Interviewer: The target is a DUF3052 domain-containing protein from Deinococcus.

Target sequence: MHLKPELRIQVFGEPQPTPEEHITGNTTADPDAVVAHAHNQQELEALLPDLRGAIKKNTLIWLLYPKGNKAFHRDTIHTFMRTQGLQGTSMISVDKIWSAMRFKMLD

Starting minibinder: MSIVAKRTINTIKRIFRLVGLKSKKKKKEIVNMFIDIAKKASDSFLESILEDFKTYKEFVKNNPKSFSPEIVADGIKEMLGFFKLRLKEELQ

The predicted pose of the binder on its target:
Amino acid sequence: MHLKPELRIQVFGEPQPTPEEHITGNTTADPDAVVAHAHNQQELEALLPDLRGAIKKNTLIWLLYPKGNKAFHRDTIHTFMRTQGLQGTSMISVDKIWSAMRFKMLD
Amino acid sequence: MSIVAKRTINTIKRIFRLVGLKSKKKKKEIVNMFIDIAKKASDSFLESILEDFKTYKEFVKNNPKSFSPEIVADGIKEMLGFFKLRLKEELQ
């Protein structure tokens, strides 16, 4: 996830079950990186207004989502976020439960 | 095959070694999936893939209890599926 220790990190959503790489937030304002957690589409939609208020052009954006959800997975998330002006740029498998997708702001 | 593509294959193989993935069939399948992407991808696209696999290698290295051979094989396939989706978008 390219998260260096010196970065100011703001965390969104509920990370349960706890990911093996558990990112603890250290700021609530002007983050260098945001790390969001969503279990389903409703949770993703609920956190988006606060996420968008926190990000700028170069803010690092990661969304963690659980594996195995037929209604909320890699393809549905990528498609939806693109309609929201956020382009998926990379993806990693974090652990048995969690995957993470990186985004950038579309112009 | 480009230098970046060869580096990416080597990084994937290092991940196989980190977790002790022994299945020759699964390793060949994964490498072939990457090669299919690499045939169509620009060097800049391949650089982004390489960086993502370097990151995944560090995750696996730093969290050995979370990564079995099966989890890693499935995780790499998931990552390659995402890059295949992105490649389609770039070629349109």
């Amino acid at each position: 996830m390219h998260l260096k220790p010196e970065l100011r990190i703001q965390v969104f959503g509920e990370p349960q079950p706890t990911p093996e790489e558990h990112i603890t937030g250290n700021t609530t304002a002007d983050p260098d990186a945001v790390v969001a957690h969503a279990h389903n589409q409703q949770e993703l939609e609920a956190l988006l207004p606060d996420l968008r208020g926190a990000i700028k052009k170069n803010t690092l954006i990661w969304l963690l989502y659980p594996k195995g959800n037929k209604a909320f997975h890699r393809d549905t998330i990528h498609t939806f976020m693109r309609t929201q002006g956020l382009q998926g740029t990379s993806m990693i498998s974090v652990d048995k439960i969690w995957s993470a997708m990186r985004f950038k702001m579309l112009d | 095959m480009s230098i970046v593509a060869k580096r990416t294959i080597n990084t994937i193989k290092r991940i196989f070694r980190l977790v002790g993935l022994k299945s020759k069939k699964k390793k060949k399948e994964i490498v072939n999936m990457f090669i299919d992407i690499a045939k169509k991808a620009s060097d800049s696209f391949l650089e982004s893939i390489l960086e993502d696999f370097k990151t995944y290698k560090e995750f696996v290295k730093n969290n050995p209890k979370s990564f079995s051979p099966e989890i890693v094989a499935d995780g790499i396939k998931e990552m390659l599926g995402f890059f295949k989706l992105r490649l389609k978008e770039e070629l349109q």

Designer: All structures and outcomes here are computed predictions, with no laboratory measurement behind them.

Interviewer: Should I expect the binder swaps p.Thr55His and p.Phe67Tyr together to boost binding?

Designer: No, expect essentially no change. In helix 3, His55 only grazes the target, as threonine did. Loop residue 67 trades contact with target Val94 for a hydrogen bond to the backbone of target Ser93, while binder Arg86 loses its bond to target Thr89. These changes may cancel, and the starting design remains the incumbent.

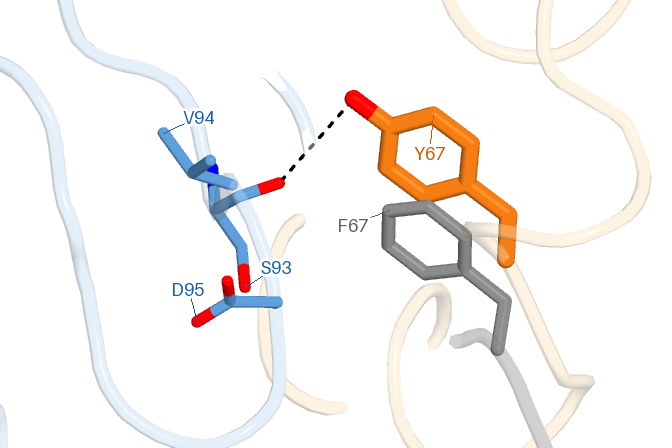
The p.Phe67Tyr swap near target Ser93 and Val94, with the old side chain gray, the new one orange and target residues blue. The close-ups each come from a single predicted structure, whose polar contacts are dashed; the text follows the consensus of the predictions, so the two can differ.

Interviewer: What verdict would you give p.Phe59Ala?

Designer: Neutral; predicted binding is flat, though with some doubt. The helix 3 phenylalanine rests against target Met1, Glu21 and Ile92, and the alanine mutant cannot be placed reliably. The contacts don't explain the tie, and the incumbent stays.

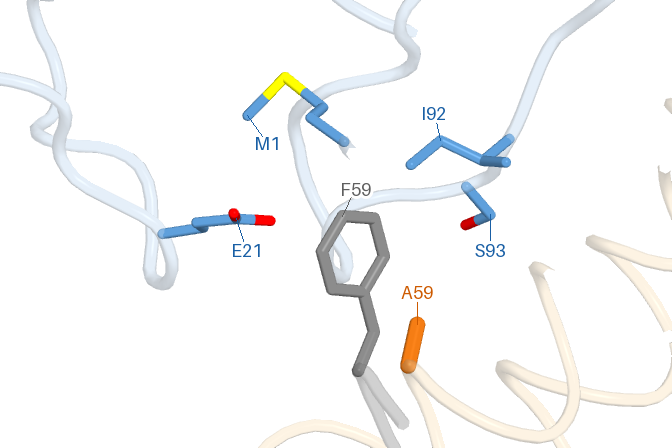
The p.Phe59Ala swap near target Met1, Glu21 and Ile92.

Interviewer: Does p.Glu78Gln help or hurt?

Designer: Neither, in the prediction. This helix 4 residue keeps its backbone hydrogen bond with target Arg74 but loses its bond to target Ser99 and its contact with target Met91. Those seem to add little here, so we keep glutamate.

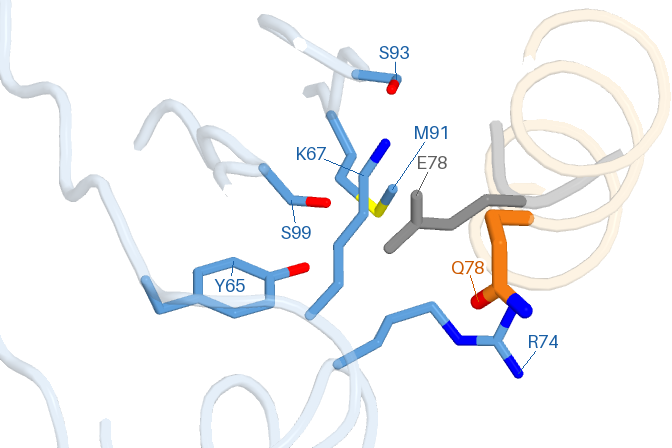
The p.Glu78Gln swap near target Arg74, Met91 and Ser99.

Interviewer: What is the expected affinity change for p.Thr55Tyr?

Designer: None to speak of. Tyrosine lies against target Met1, His2 and Ile92, which threonine only brushed, and hydrogen-bonds to the Met1 backbone. But binder Phe59 loses touch with Ile92, so one ring may simply displace another. The incumbent stands.

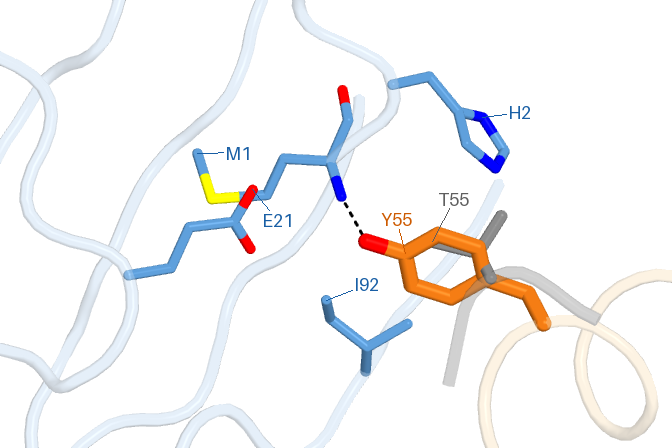
The p.Thr55Tyr swap near target Met1, His2 and Ile92.

Interviewer: Is binding lower or higher after p.Tyr56Leu?

Designer: Neither; it is modelled as essentially the same. The helix 3 tyrosine leans on target Ser93, which leucine hardly reaches. Binder Thr55 settles against target Ile92, perhaps compensating. Tyrosine stays.

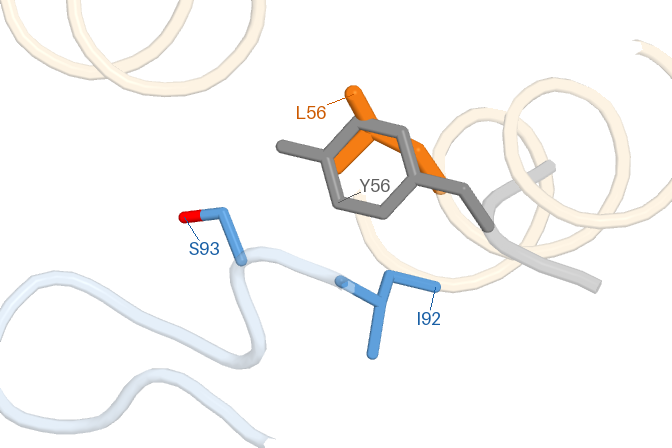
The p.Tyr56Leu swap near target Ile92 and Ser93.

Interviewer: Should I expect p.Phe59Tyr to boost binding?

Designer: Yes, a boost is predicted. The ring stays against target Glu21, exchanges target Met1 and Ile92 for Val94, and now hydrogen-bonds to Glu21. A hydroxyl suits a neighbouring carboxylate, which probably explains the gain. This mutant becomes the incumbent.

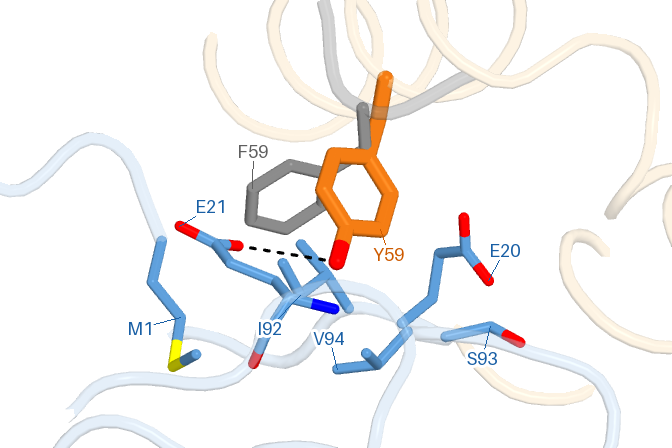
The p.Phe59Tyr swap near target Glu21, Ile92 and Val94.

Interviewer: What verdict would you give p.Asn63Arg with p.Glu78Asp?

Designer: Favourable; predicted binding goes up. Loop residue Asn63 only skimmed target Glu20, whereas arginine forms a salt bridge with target Glu21. Binder Asp78 gives up the bond to target Ser99 and gains a salt bridge with target Arg74. Both swaps pair opposite charges, but this mutant cannot apportion the credit. Both are carried forward.

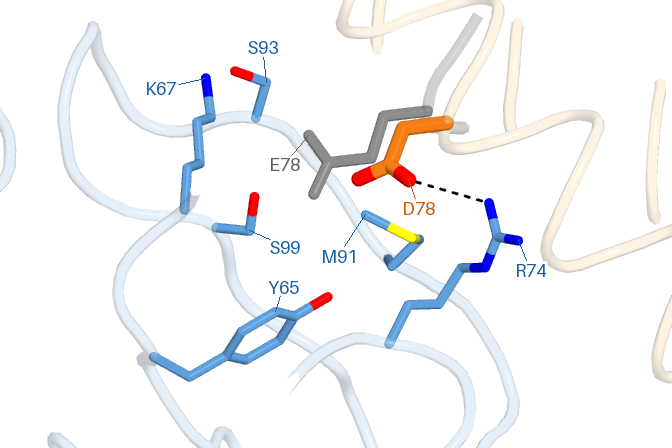
The p.Glu78Asp swap near target Arg74, Met91 and Ser99.

Interviewer: Does p.Glu89His help or hurt?

Designer: It is predicted to hurt. The helix 4 glutamate hydrogen-bonds to target His78 and forms a salt bridge with target Arg82. Histidine still touches Arg82 but makes neither bond, suggesting that the negative charge matters. We keep glutamate.

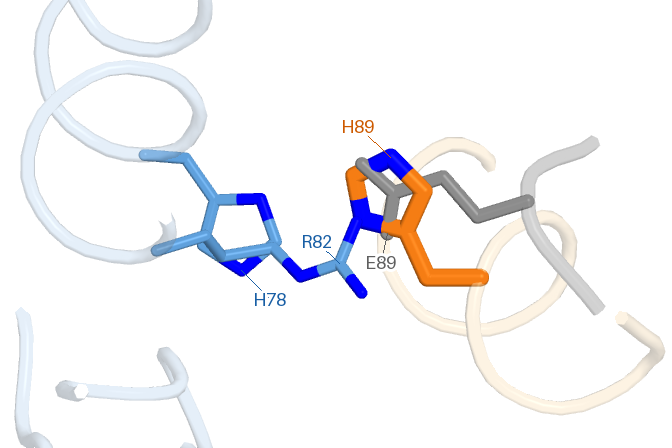
The p.Glu89His swap near target His78 and Arg82.

Interviewer: What is the expected affinity change for p.Arg63Tyr?

Designer: A decrease. Tyrosine rests against target Glu20, and the salt bridge with target Glu21 disappears. Binder Asp52 and Tyr59 gain hydrogen bonds, but these apparently cannot replace a positive charge beside this acidic loop. Arginine stays.

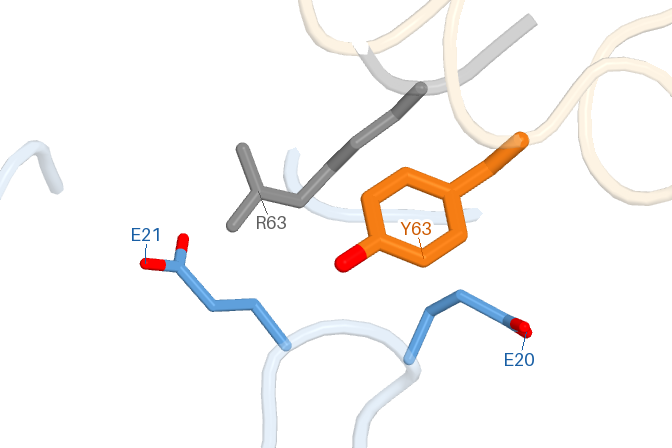
The p.Arg63Tyr swap near target Glu20 and Glu21.

Interviewer: Is binding lower or higher after p.Arg86Gly?

Designer: Far lower, by prediction. The arginine hydrogen-bonds to the backbone of target Thr89, in a strand, and the mutant has no dependable bound arrangement. Glycine has no side chain to reach the strand and may also loosen helix 4. The incumbent holds.

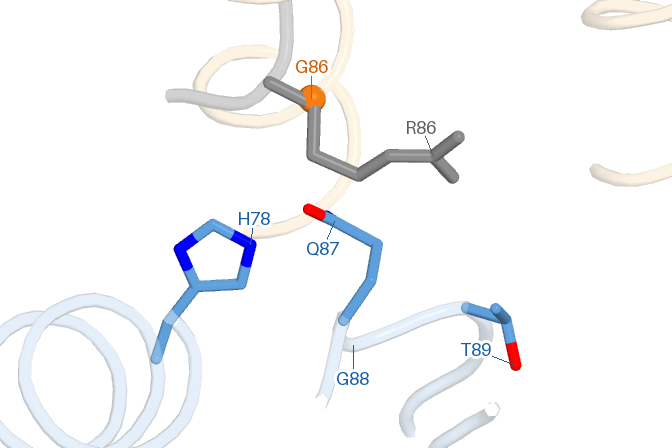
The p.Arg86Gly swap near target Gly88 and Thr89.

Interviewer: Should I expect p.Tyr56Leu with p.Asp78Tyr to boost binding?

Designer: No, expect a steep decline. Binder Tyr56 was touching target Ile92, and binder Asp78 was paired with target Arg74; now the binder's placement is uncertain. Leucine was tolerated earlier, so I suspect the bulky, uncharged Tyr78, though that swap is not isolated. Neither is kept.

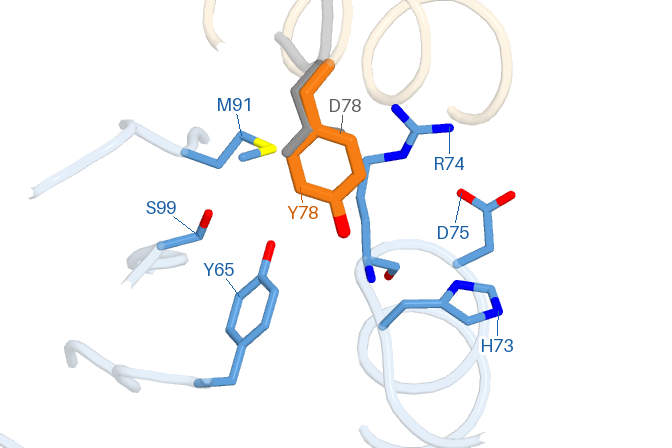
The p.Asp78Tyr swap, laid onto the earlier design's pose, near target Arg74, Met91 and Ser99.

Interviewer: What verdict would you give p.Met79Leu with p.Phe82Ser?

Designer: Strongly unfavourable; predicted binding falls sharply, with no trustworthy docking. In helix 4, Met79 touches target Met91, while Phe82 nestles among target Arg74, His78, Met101 and the strand from Gly88 to Met91. A small polar serine would leave that pocket unfilled. That is the likelier cause, although leucine may contribute, and both are dropped.

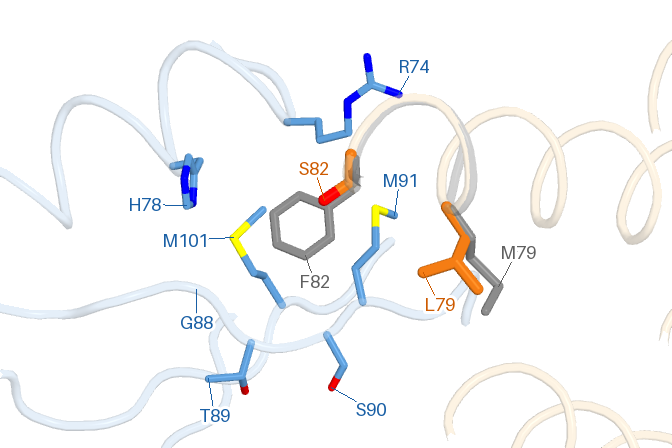
The p.Phe82Ser and p.Met79Leu swaps, laid onto the earlier design's pose, near target Arg74, His78, Met91 and Met101.

Interviewer: Does p.Leu85Gln help or hurt?

Designer: It hurts, according to the prediction. The helix 4 leucine covers target Asp75 and His78. Glutamine hydrogen-bonds to target Thr79 instead, and binder Glu89 loses its bond to His78. A snug nonpolar fit against this target helix seems worth more than the new bond, so leucine stays.

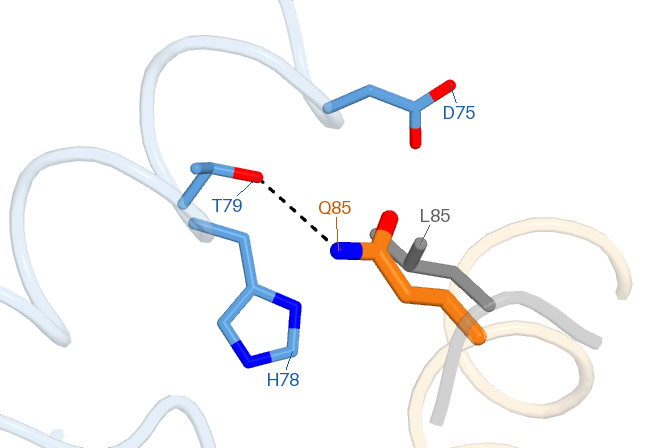
The p.Leu85Gln swap near target Asp75, His78 and Thr79.

Interviewer: What is the expected affinity change for p.Asp52Glu?

Designer: An increase. The helix 3 aspartate scarcely reaches target Thr89 and Ser90, while the longer glutamate sits against Ser90. Binder Tyr56 and Arg86 also gain hydrogen bonds to the backbone of target Ser93 and Gly88, respectively. The extra reach may seat the binder better along the strand. This is the new incumbent.

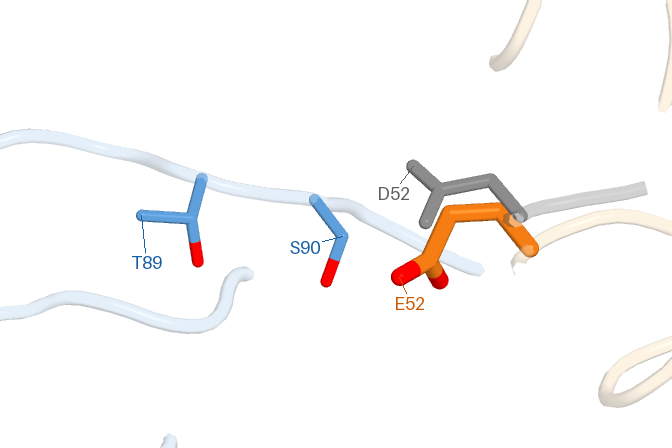
The p.Asp52Glu swap near target Thr89 and Ser90.

Interviewer: Is binding lower or higher after p.Ile71Gly?

Designer: Much lower in the prediction. The helix 4 isoleucine rests against target Lys96, whereas glycine makes no lasting contact. The bonds just gained by binder Tyr56 and Arg86 vanish too. Isoleucine probably both touches the target loop and steadies the binder, and we retain it.

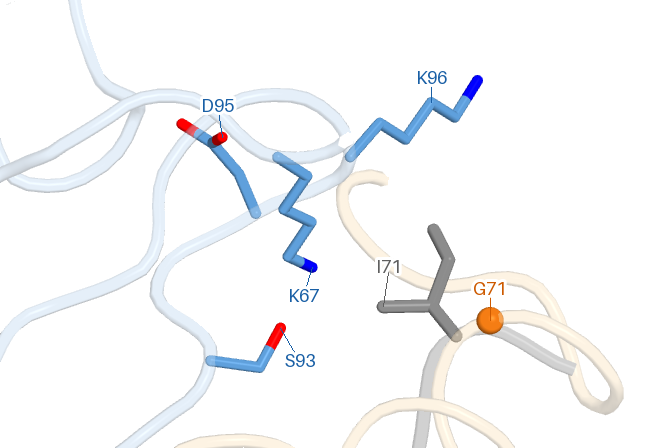
The p.Ile71Gly swap near target Asp95 and Lys96.

Interviewer: Should I expect p.Asp78Glu to boost binding?

Designer: No, expect a decline. Glutamate hydrogen-bonds to target Tyr65 and Ser99 but loses the salt bridge with target Arg74. This reversal isolates the position and suggests that the shorter acid places its charge better. It also fits the earlier tie with glutamine, since Glu78 had no salt bridge to lose. Aspartate stays.

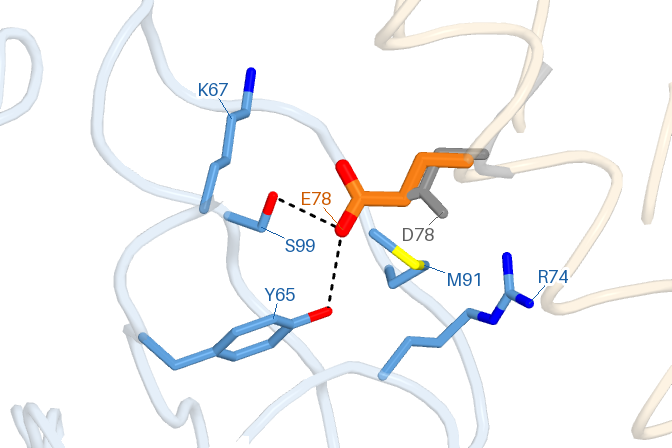
The p.Asp78Glu swap near target Tyr65, Arg74 and Ser99.

Interviewer: What verdict would you give p.Ser66Asn?

Designer: Favourable; computed binding goes up. This loop residue still touches target Glu20 but no longer hydrogen-bonds to it, and binder Tyr59 loses contact with target Val94. The contacts don't account for the gain, but the mutant becomes the incumbent.

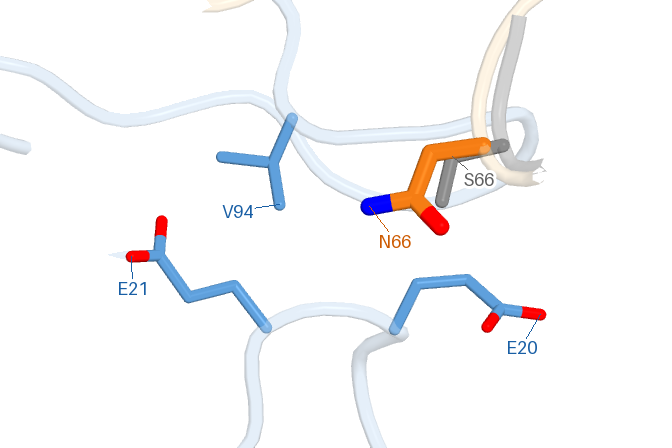
The p.Ser66Asn swap near target Glu20 and Glu21.

Interviewer: Does p.Arg63Tyr with p.Met79Arg help or hurt?

Designer: It is predicted to hurt badly, leaving no reliable pose. Tyr63 removes the salt bridge with target Glu21, and was already unfavourable alone. Arg79 puts a charge where methionine brushed the hydrophobic target residues Met91 and Ile92, which plausibly deepens the loss. Neither is kept.

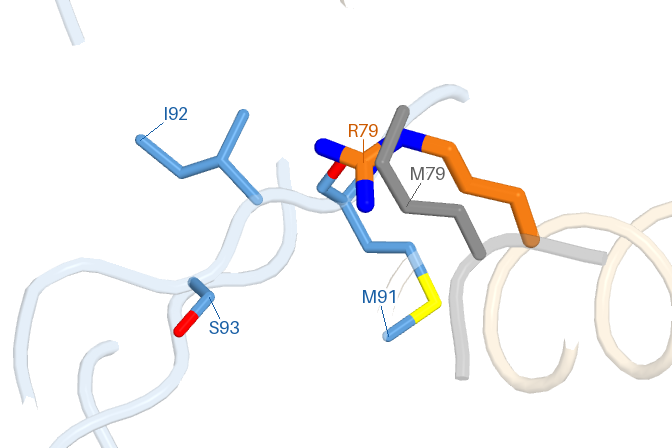
The p.Met79Arg swap near target Met91 and Ile92.

Interviewer: Which design comes out best overall?

Designer: The incumbent carrying p.Asp52Glu, p.Phe59Tyr, p.Asn63Arg, p.Ser66Asn and p.Glu78Asp. It is predicted to bind far better than the start, with a confidently modelled interface.

Final sequence: MSIVAKRTINTIKRIFRLVGLKSKKKKKEIVNMFIDIAKKASDSFLESILEEFKTYKEYVKNRPKNFSPEIVADGIKDMLGFFKLRLKEELQ

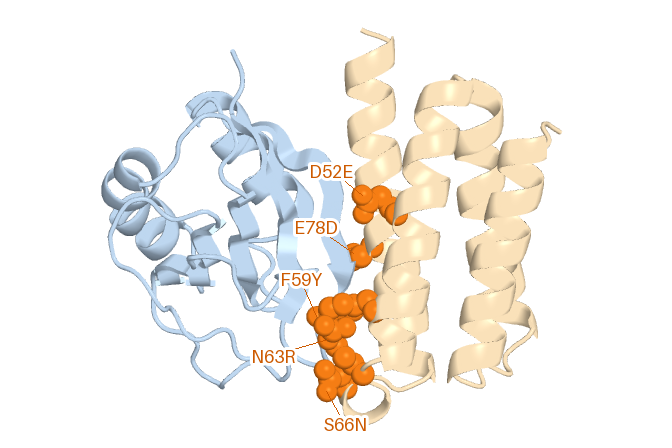
The whole final complex, with the target pale blue, the binder pale orange and side chains that differ from the start as orange spheres.

Interviewer: What does this target want from a binder?

Designer: Along binder helix 4, the predictions favor a large aromatic at 82 filling the pocket beside target Met91, with hydrophobic Ile71 and Leu85 on either side. They favor a short acid at 78 for target Arg74, glutamate at 89 for target His78 and Arg82, and arginine at 86 for the strand backbone.

In helix 3 and the following loop, they favor Tyr59 and Arg63 facing target Glu21, Glu52 reaching target Ser90, and Asn66 beside target Glu20. Binder positions 55, 56 and 67 look more tolerant, at least in the starting design.

They argue against glycine at 71 or 86, glutamine at 85, and giving up the salt bridges at 63, 78 or 89. On the less direct evidence of paired swaps, they also discourage a small polar residue at 82, a bulky ring at 78 and a positive charge at 79.